Side-chain changes in a minibinder for an HxlR family regulator

The target is a DNA-binding transcriptional regulator of the HxlR family from Bacteroidota, possibly just one domain of it.

Target sequence: MDLVEPISHQACTGMLTAVGDSLYVIGGKWKLRVIVALRGGNKRFNEIQRTLDGISARVLSSELKELEMNGFVKRIVHTQSPVVVEYQITDYAGTLNEVLQALAEWGTQHRDKIRRER

Starting binder, 92 residues: SDEEVRRRLRAIQRLILELARAQEQGDDPERIRSLASEIERRFLDLGEESEDLETAYTAFNSLGDFYIAFMDDPDRADAAFDRAYDLLDRLQ

Predicted structure:
Amino acid sequence: MDLVEPISHQACTGMLTAVGDSLYVIGGKWKLRVIVALRGGNKRFNEIQRTLDGISARVLSSELKELEMNGFVKRIVHTQSPVVVEYQITDYAGTLNEVLQALAEWGTQHRDKIRRER
Amino acid sequence: SDEEVRRRLRAIQRLILELARAQEQGDDPERIRSLASEIERRFLDLGEESEDLETAYTAFNSLGDFYIAFMDDPDRADAAFDRAYDLLDRLQ
Repeated sequence: MDLVEPISHQACTGMLTAVGDSLYVIGGKWKLRVIVALRGGNKRFNEIQRTLDGISARVLSSELKELEMNGFVKRIVHTQSPVVVEYQITDYAGTLNEVLQALAEWGTQHRDKIRRER
Repeated sequence: SDEEVRRRLRAIQRLILELARAQEQGDDPERIRSLASEIERRFLDLGEESEDLETAYTAFNSLGDFYIAFMDDPDRADAAFDRAYDLLDRLQ
């Protein structure tokens, strides 16, 4: 939908619902950034935490649980000696590729706009 | 020695498998806590007693993973990971 064109009340209400549903699942400071961190390959918990500088273990644990629940991340427990736990993005996380690209593009353009106005 | 470290890690692995089975079966919470405490103690002993930096790193990092994956205890996991990270800088 082109946001610069007039839209009906029904289309506006539909967009509010759809955006709300999206943010319910992938919103917040960290969820999409966790997914980006894992696109480079499987990582252990502390590797994700270090990649996302500033996230606490409590918050990261909660974010990973929600991402697992919604099917974006899988926890892999290697029960050999020593036991190792890794996190992996799922194929379903691929459905977010265009969303991530759009966010990255917009974020870059917005930051460039701010720099030009200063 | 390397053989002793491997033996200690295998003993911990067996306890973790026992804990996982107990959790899956909905076993007595006190038994689960007892197994978790023993696993914690053994990882800490291995990490603190080892003069080999890679062994100590492995022990503390694995302890952190254990807290996250099996105990849902991110605060204790954070402490274990911090100890592992302090060693990582010295390994490089």

The target's site has a helical part, including Phe45, Asn46, Gln49, Ala57, Arg58 and Lys65, with Arg44 in an adjoining loop. Beside it, strands carrying Arg75, Val77, Val84 and Val85 flank a loop running from Thr79 to Val83.

All structures and binding outcomes here are computed, and none is measured. Changes always refer to binder residues. Each mutant is built on and compared with the template, the best design so far, initially the starting binder.

1. The mutant with Arg10→Thr, Ile68→Phe and Asp78→Leu is predicted to bind far less tightly than the template. No reliable complex emerges. In the template, Arg10 grazes target Ser81, Ile68 in helix 3 rests on target Phe45, and Asp78 in helix 4 hydrogen-bonds to target Gln49. Phenylalanine may crowd its neighbor and leucine cannot make that bond, but the effects cannot be separated.

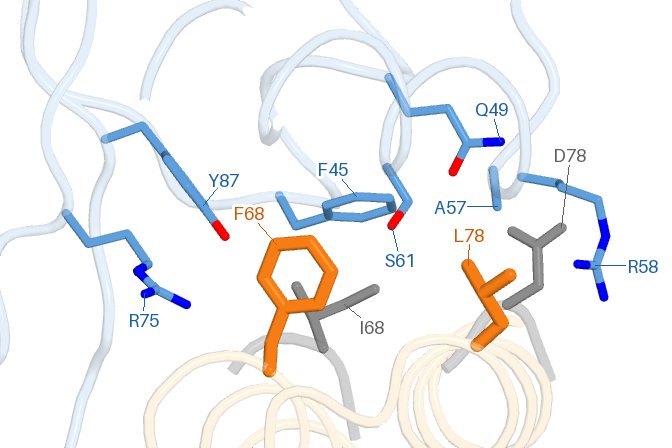
Ile68→Phe and Asp78→Leu near target Phe45, Gln49 and Ala57, with old side chains gray, new ones orange and target residues blue. Dashes in these pictures mark polar contacts in a single prediction; only those that persist from model to model count as bonds in the text.

2. If the binder takes Ile68→Tyr and Asp72→Glu, the complex is expected to form far less readily. Its arrangement is uncertain. Glutamate keeps the charge that loop residue Asp72 uses to pair with target Lys65, so I suspect the aromatic ring replacing Ile68 against target Phe45.

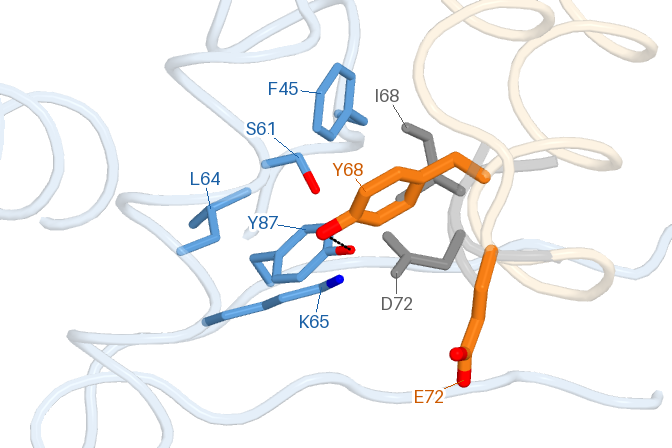
Ile68→Tyr and Asp72→Glu with target Phe45 and Lys65.

3. With Asp65→Phe and Phe81→Gln, the prediction is much poorer binding. There is no dependable model of the complex. Asp65 in helix 3 normally forms a salt bridge with target Arg44 and a hydrogen bond to the backbone of target Val85, and a phenylalanine side chain offers neither. Helix 4 also gives up the ring that lies against target Phe45 and Asn46.

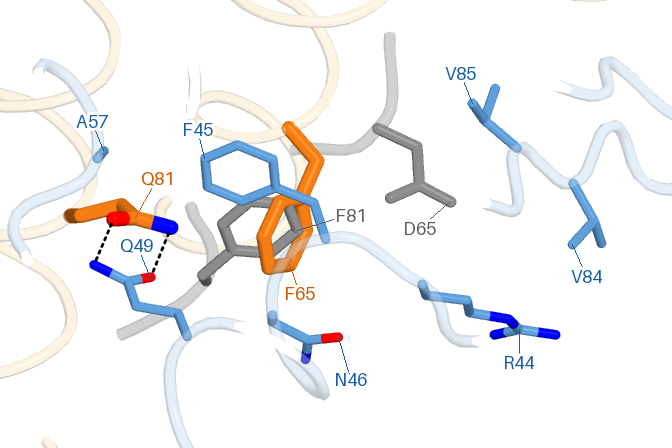
Asp65→Phe and Phe81→Gln with target Arg44, Phe45, Asn46 and Val85.

4. If Arg10→Leu and Pro74→Ala are made, the binder is predicted to bind worse. Leu10 in helix 1 sits more fully against target Ser81 than arginine does, but binder Leu9 loses its backbone hydrogen bond to that serine. Ala74 keeps proline's contacts with target Ala57 and Arg58. The lost bond or a less rigid helix 4 could account for the drop.

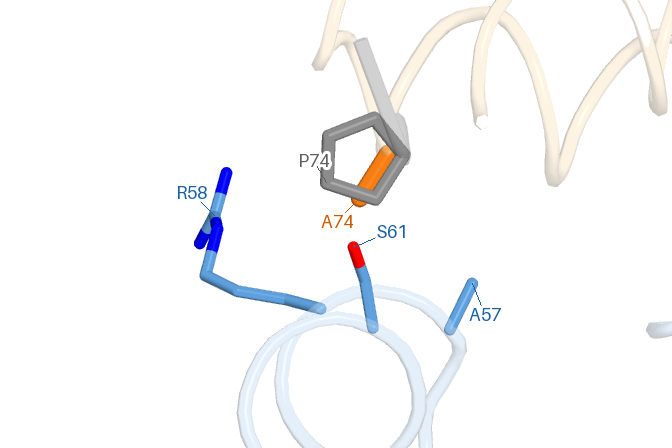
Pro74→Ala with target Ala57, Arg58 and Ser61.

5. With Ser62→Trp, Ile68→Val and Pro74→Ser in place, computed binding is far weaker. No placement is convincing. In the template, binder Ser62 only brushes target Arg44, Pro82 and Val83, while Ile68 and Pro74 lie against the target's helices. Trimming those two could cost nonpolar contact, but no single change can be blamed.

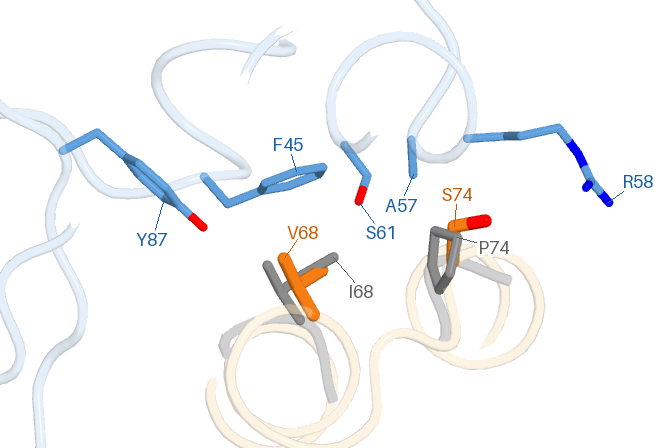
Pro74→Ser and Ile68→Val with target Phe45, Ala57 and Arg58.

6. The mutant carrying Phe70→Trp and Phe81→Gln is predicted to bind less tightly. Trp70 in helix 3 extends the contact with target Val77 to Val83 and Val85, and Gln81 trades packing on target Phe45 and Asn46 for hydrogen bonds to Asn46 and Gln49. The binder shifts, and its Leu9 and Gln13 lose their hydrogen bonds to the target loop. Since a complex still forms with Gln81, Asp65→Phe looks like the larger problem in mutant 3.

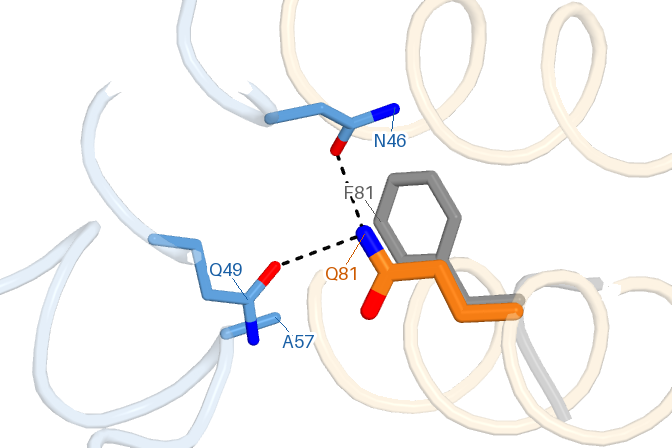
Phe81→Gln with target Asn46, Gln49 and Ala57, the old binder superimposed on the new pose.

7. Given Leu9→Glu, Asn61→Met and Ser62→Trp, the complex is expected to form more readily. Trp62 in helix 3 reaches across target Ser81, Pro82 and Val83 and hydrogen-bonds to the Ser81 backbone. An indole suits such a loop, offering a broad nonpolar face and an NH donor. Met61 replaces a hydrogen bond to target Asn46 with packing, while Glu9 largely lets go of target Pro82. Tryptophan is the likeliest contributor, although it is not tested alone. This mutant becomes the template.

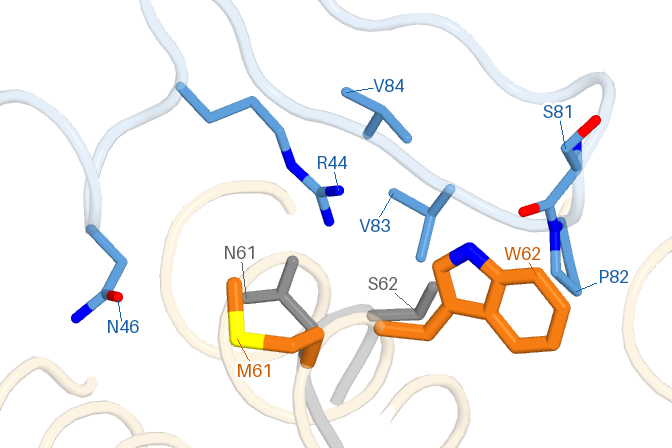
Ser62→Trp and Asn61→Met with target Asn46, Ser81, Pro82 and Val83.

8. For Phe43→Lys, Pro74→Val and Asp78→Asn, the prediction is much poorer binding. Phe43 in helix 2 covers target Pro82 and Val83, whereas lysine makes no lasting contact. Val74 loses proline's seat on target Ala57 and Arg58, and Asn78 moves from target Gln49 and Ala57 to Arg58 and Ser61. Both ends of the interface appear to loosen.

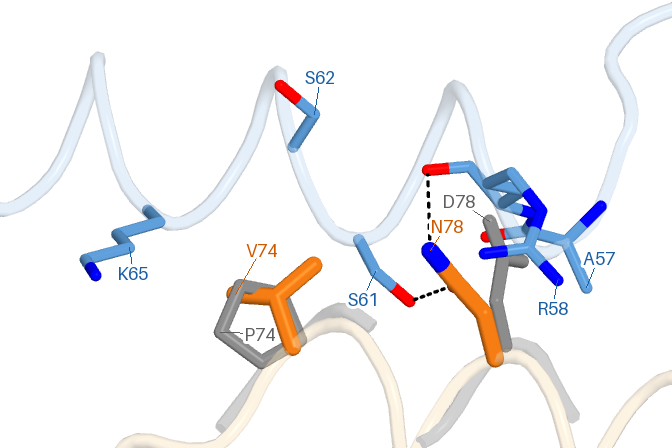
Pro74→Val and Asp78→Asn with target Ala57, Arg58, Ser61 and Lys65, the old binder superimposed on the new pose.

9. If Asp65→Tyr and Ile68→Met are made, the binder is predicted to bind far worse. The complex cannot be modelled with confidence. Tyrosine removes the charge facing target Arg44 and adds bulk beside the Val85 backbone. Flexible methionine may also fit target Phe45 and Val85 less snugly than branched isoleucine.

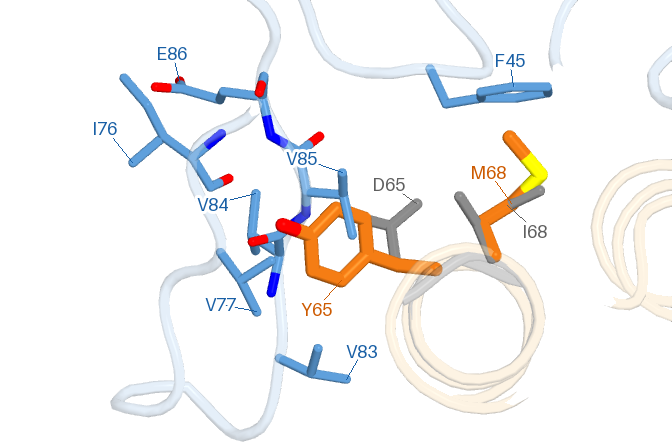
Asp65→Tyr and Ile68→Met with target Phe45, Val84 and Val85, the mutant superimposed on the template's pose.

10. With Met61→Glu, Trp62→Glu and Asp78→Ser in place, computed binding is far weaker. Glu61 gains a hydrogen bond to target Asn46 and a salt bridge with target Arg50. However, Glu62 abandons tryptophan's contacts with the loop, and Ser78 no longer bonds to target Gln49 or Ala57. The new charge pair apparently cannot make up for the losses.

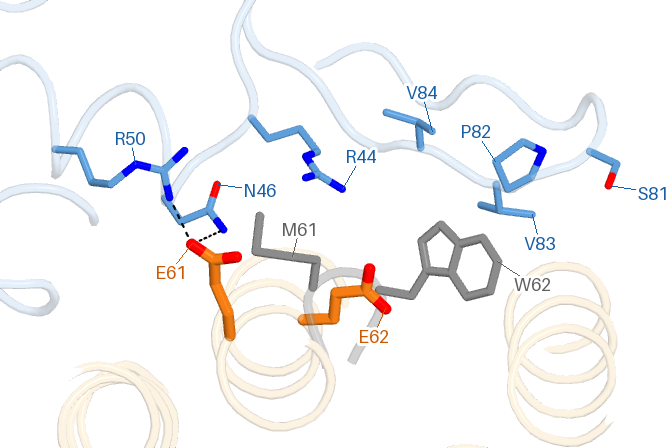
Trp62→Glu and Met61→Glu with target Asn46, Arg50, Ser81 and Pro82.

11. The mutant with Ile16→Glu, Phe66→Leu and Asp72→Glu is predicted to bind far less tightly. No trustworthy pose results. Ile16 in helix 1 lies against target Thr79, Pro82 and Val83, a mostly nonpolar patch where a carboxylate would be costly to bury. Phe66 hardly reaches the target but might support the fold. Asp72→Glu, opposite target Lys65, also appears in mutant 2, so it cannot be cleared.

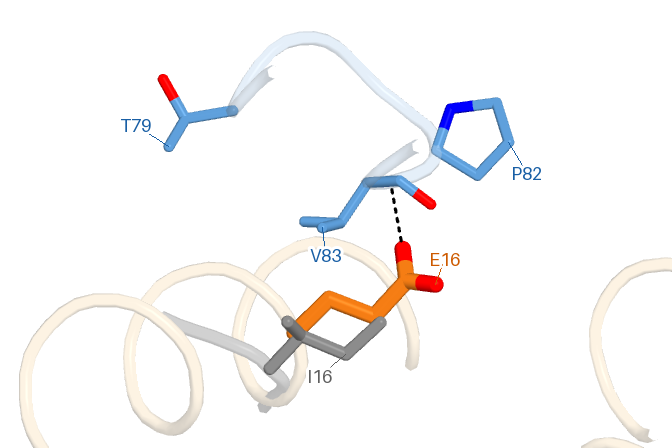
Ile16→Glu with target Thr79, Pro82 and Val83.

12. If the binder takes Asp65→Glu, Asp78→Lys and Phe81→Tyr, the complex is expected to form far less readily. Glu65 keeps the bond to the target's Val85 backbone but loses the Arg44 salt bridge, suggesting that length matters as well as charge. Lys78 loses aspartate's hydrogen bonds and brings a positive charge to an already basic region. Tyr81 touches target Asn46 but no longer Phe45.

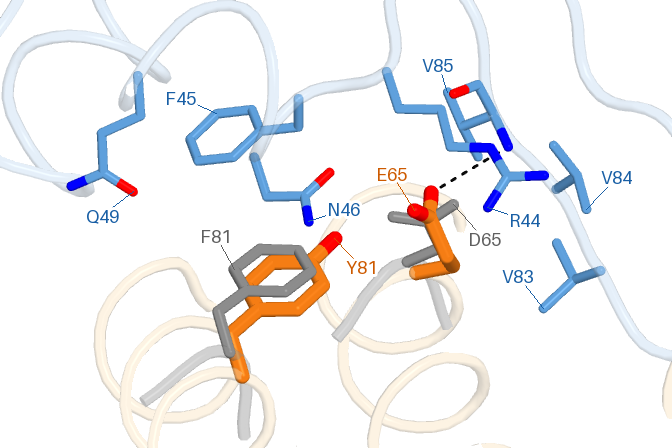
Asp65→Glu and Phe81→Tyr with target Arg44, Phe45, Asn46 and Val85.

13. With Phe43→Leu, Asp65→Ser and Asp78→Leu, the prediction is much poorer binding. The binder's position is unresolved. Serine is small, so bulk alone seems unlikely to explain the trouble at position 65, and the missing charge pair with target Arg44 is a better candidate. The leucines also replace a ring on target Pro82 and a hydrogen-bond partner for target Gln49.

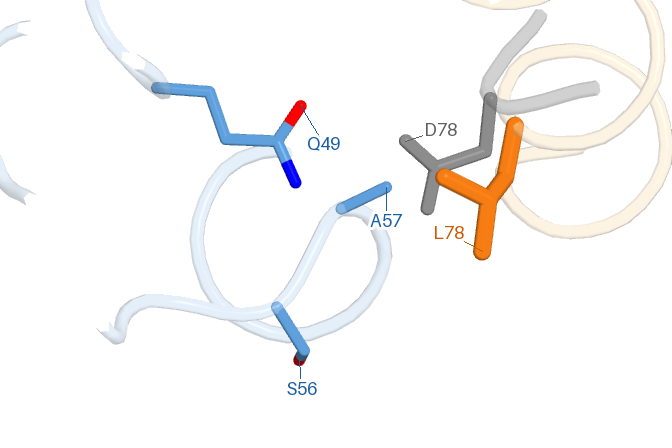
Asp78→Leu with target Gln49, Ser56 and Ala57.

14. If Phe66→Leu, Ala69→Gly and Asp78→Tyr are made, the binder is predicted to bind far worse. No credible complex appears. Glycine removes the methyl group touching target Val77 and may destabilize helix 3. Tyrosine may be too large beside target Gln49 and Ala57, and the part played by Leu66 is unclear.

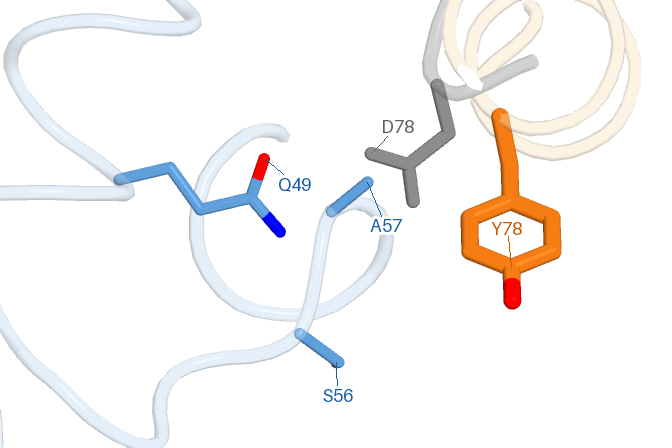
Asp78→Tyr with target Gln49, Ser56 and Ala57.

15. With Ile16→Leu and Asp78→Gly in place, computed binding is about the same, and the template stays. Leu16 keeps contact with target Pro82 and Val83 but not Thr79. Gly78 gives up the hydrogen bonds to target Gln49 and Ala57, while the backbone of binder Ile68 gains one to target Arg75. Asp78's bonds therefore look dispensable, and their loss alone probably does not explain the earlier drops.

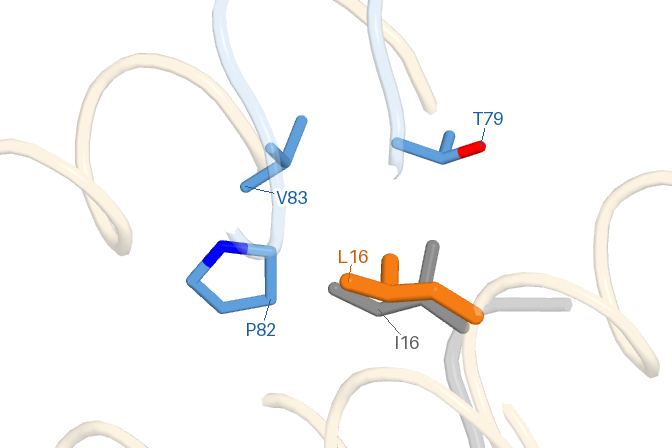
Ile16→Leu with target Thr79, Pro82 and Val83.

16. The mutant carrying Asp65→Thr, Ala69→Gly and Asp78→Tyr is predicted to bind far less tightly. Its pose is again unreliable. Threonine cannot form aspartate's salt bridge with target Arg44, but the other two changes are shared with mutant 14 and might be enough to cause the drop.

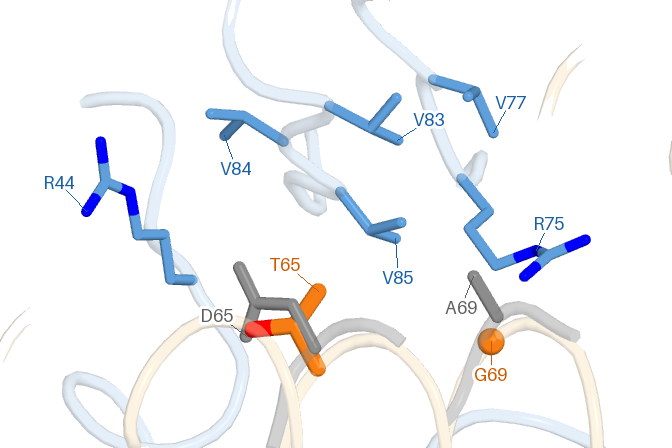
Asp65→Thr and Ala69→Gly with target Arg44, Val77 and Val85.

17. Given Trp62→Arg and Asp65→Tyr, the complex is expected to form far less readily. No well-defined arrangement is found. The changes remove the indole from the target loop and the acid from target Arg44, and the incoming arginine may repel that same residue.

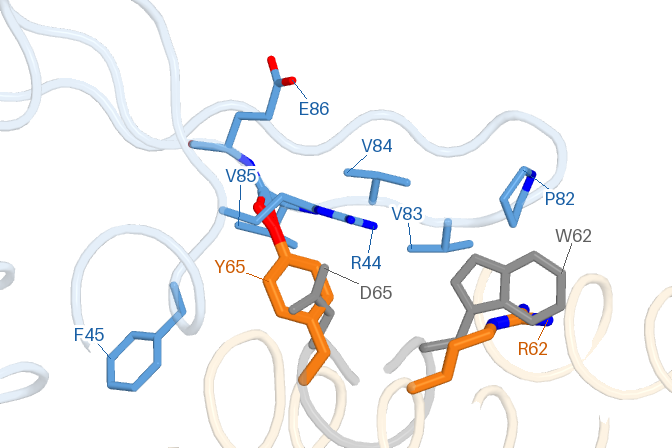
Asp65→Tyr and Trp62→Arg with target Arg44, Pro82, Val83 and Val85.

18. For Ile16→Val and Leu17→Gln, the prediction is better binding. The smaller Val16 keeps contact with target Thr79 but releases Pro82 and Val83. Where leucine only skims Thr79, Gln17 lies against it and hydrogen-bonds to its backbone, a bond that binder Gln13 now gives up. An amide suits exposed loop backbone, but this exchange does not clearly explain the gain. The mutant becomes the template.

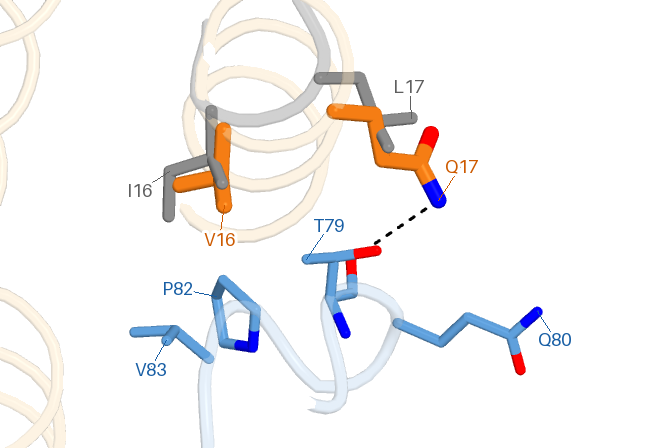
Ile16→Val and Leu17→Gln with target Thr79, Gln80, Pro82 and Val83.

19. If Glu9→Leu, Phe70→Met and Asp78→Glu are made, the binder is predicted to bind better. The restored Leu9 settles on target Pro82, a natural nonpolar partner. Met70 gives up most of phenylalanine's contact with target Val77, Thr79 and Val83, while binder Ala69 gains contact with Val85. Glu78 keeps the bond to target Gln49 but not the one to the Ala57 backbone. Binder Gln13 now bonds to the target's Gln80 backbone, and Gln17 loses its bond to Thr79. No single change can take the credit, and all three are kept.

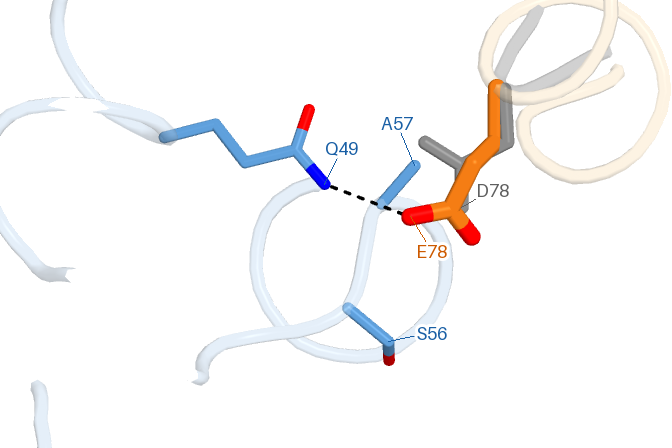
Asp78→Glu with target Gln49, Ser56 and Ala57.

Mutant 19 is the best design overall, with a confidently modelled interface and far better predicted binding than the start. It carries Ile16→Val, Leu17→Gln, Asn61→Met, Ser62→Trp, Phe70→Met and Asp78→Glu, with position 9 back to leucine.

Final sequence: SDEEVRRRLRAIQRLVQELARAQEQGDDPERIRSLASEIERRFLDLGEESEDLETAYTAFMWLGDFYIAMMDDPDRAEAAFDRAYDLLDRLQ

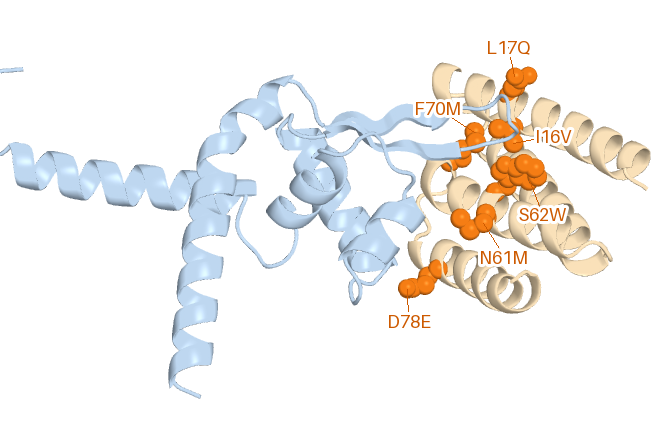
The final complex, with the target pale blue, the binder pale orange and side chains that differ from the start as orange spheres.

So what does this target want? The predictions favor nonpolar cover for its loop around Pro82, supplied by binder Leu9, Ile12, Val16, Phe43 and Trp62, with Trp62 and Gln13 also bonding to the loop backbone. At the center they favor binder Asp65, a short acid that reaches both target Arg44 and the Val85 backbone. Next to it, Ile68 and Ala69 provide compact packing on target Phe45, Val77 and Val85. Against the target's helices, they favor binder Met61, Pro74 and Phe81 for packing, with Asp72 and Asp75 pairing with target Lys65 and Arg58.

Binder position 78 appears to accept aspartate, glutamate or glycine, and position 70 need not be aromatic. The predictions argue against replacing Asp65 or Ile68, putting charges at 16, 43 or 62, and placing large hydrophobic or basic side chains at 78. Every mutant combines changes, so these preferences are inferences from recurring patterns.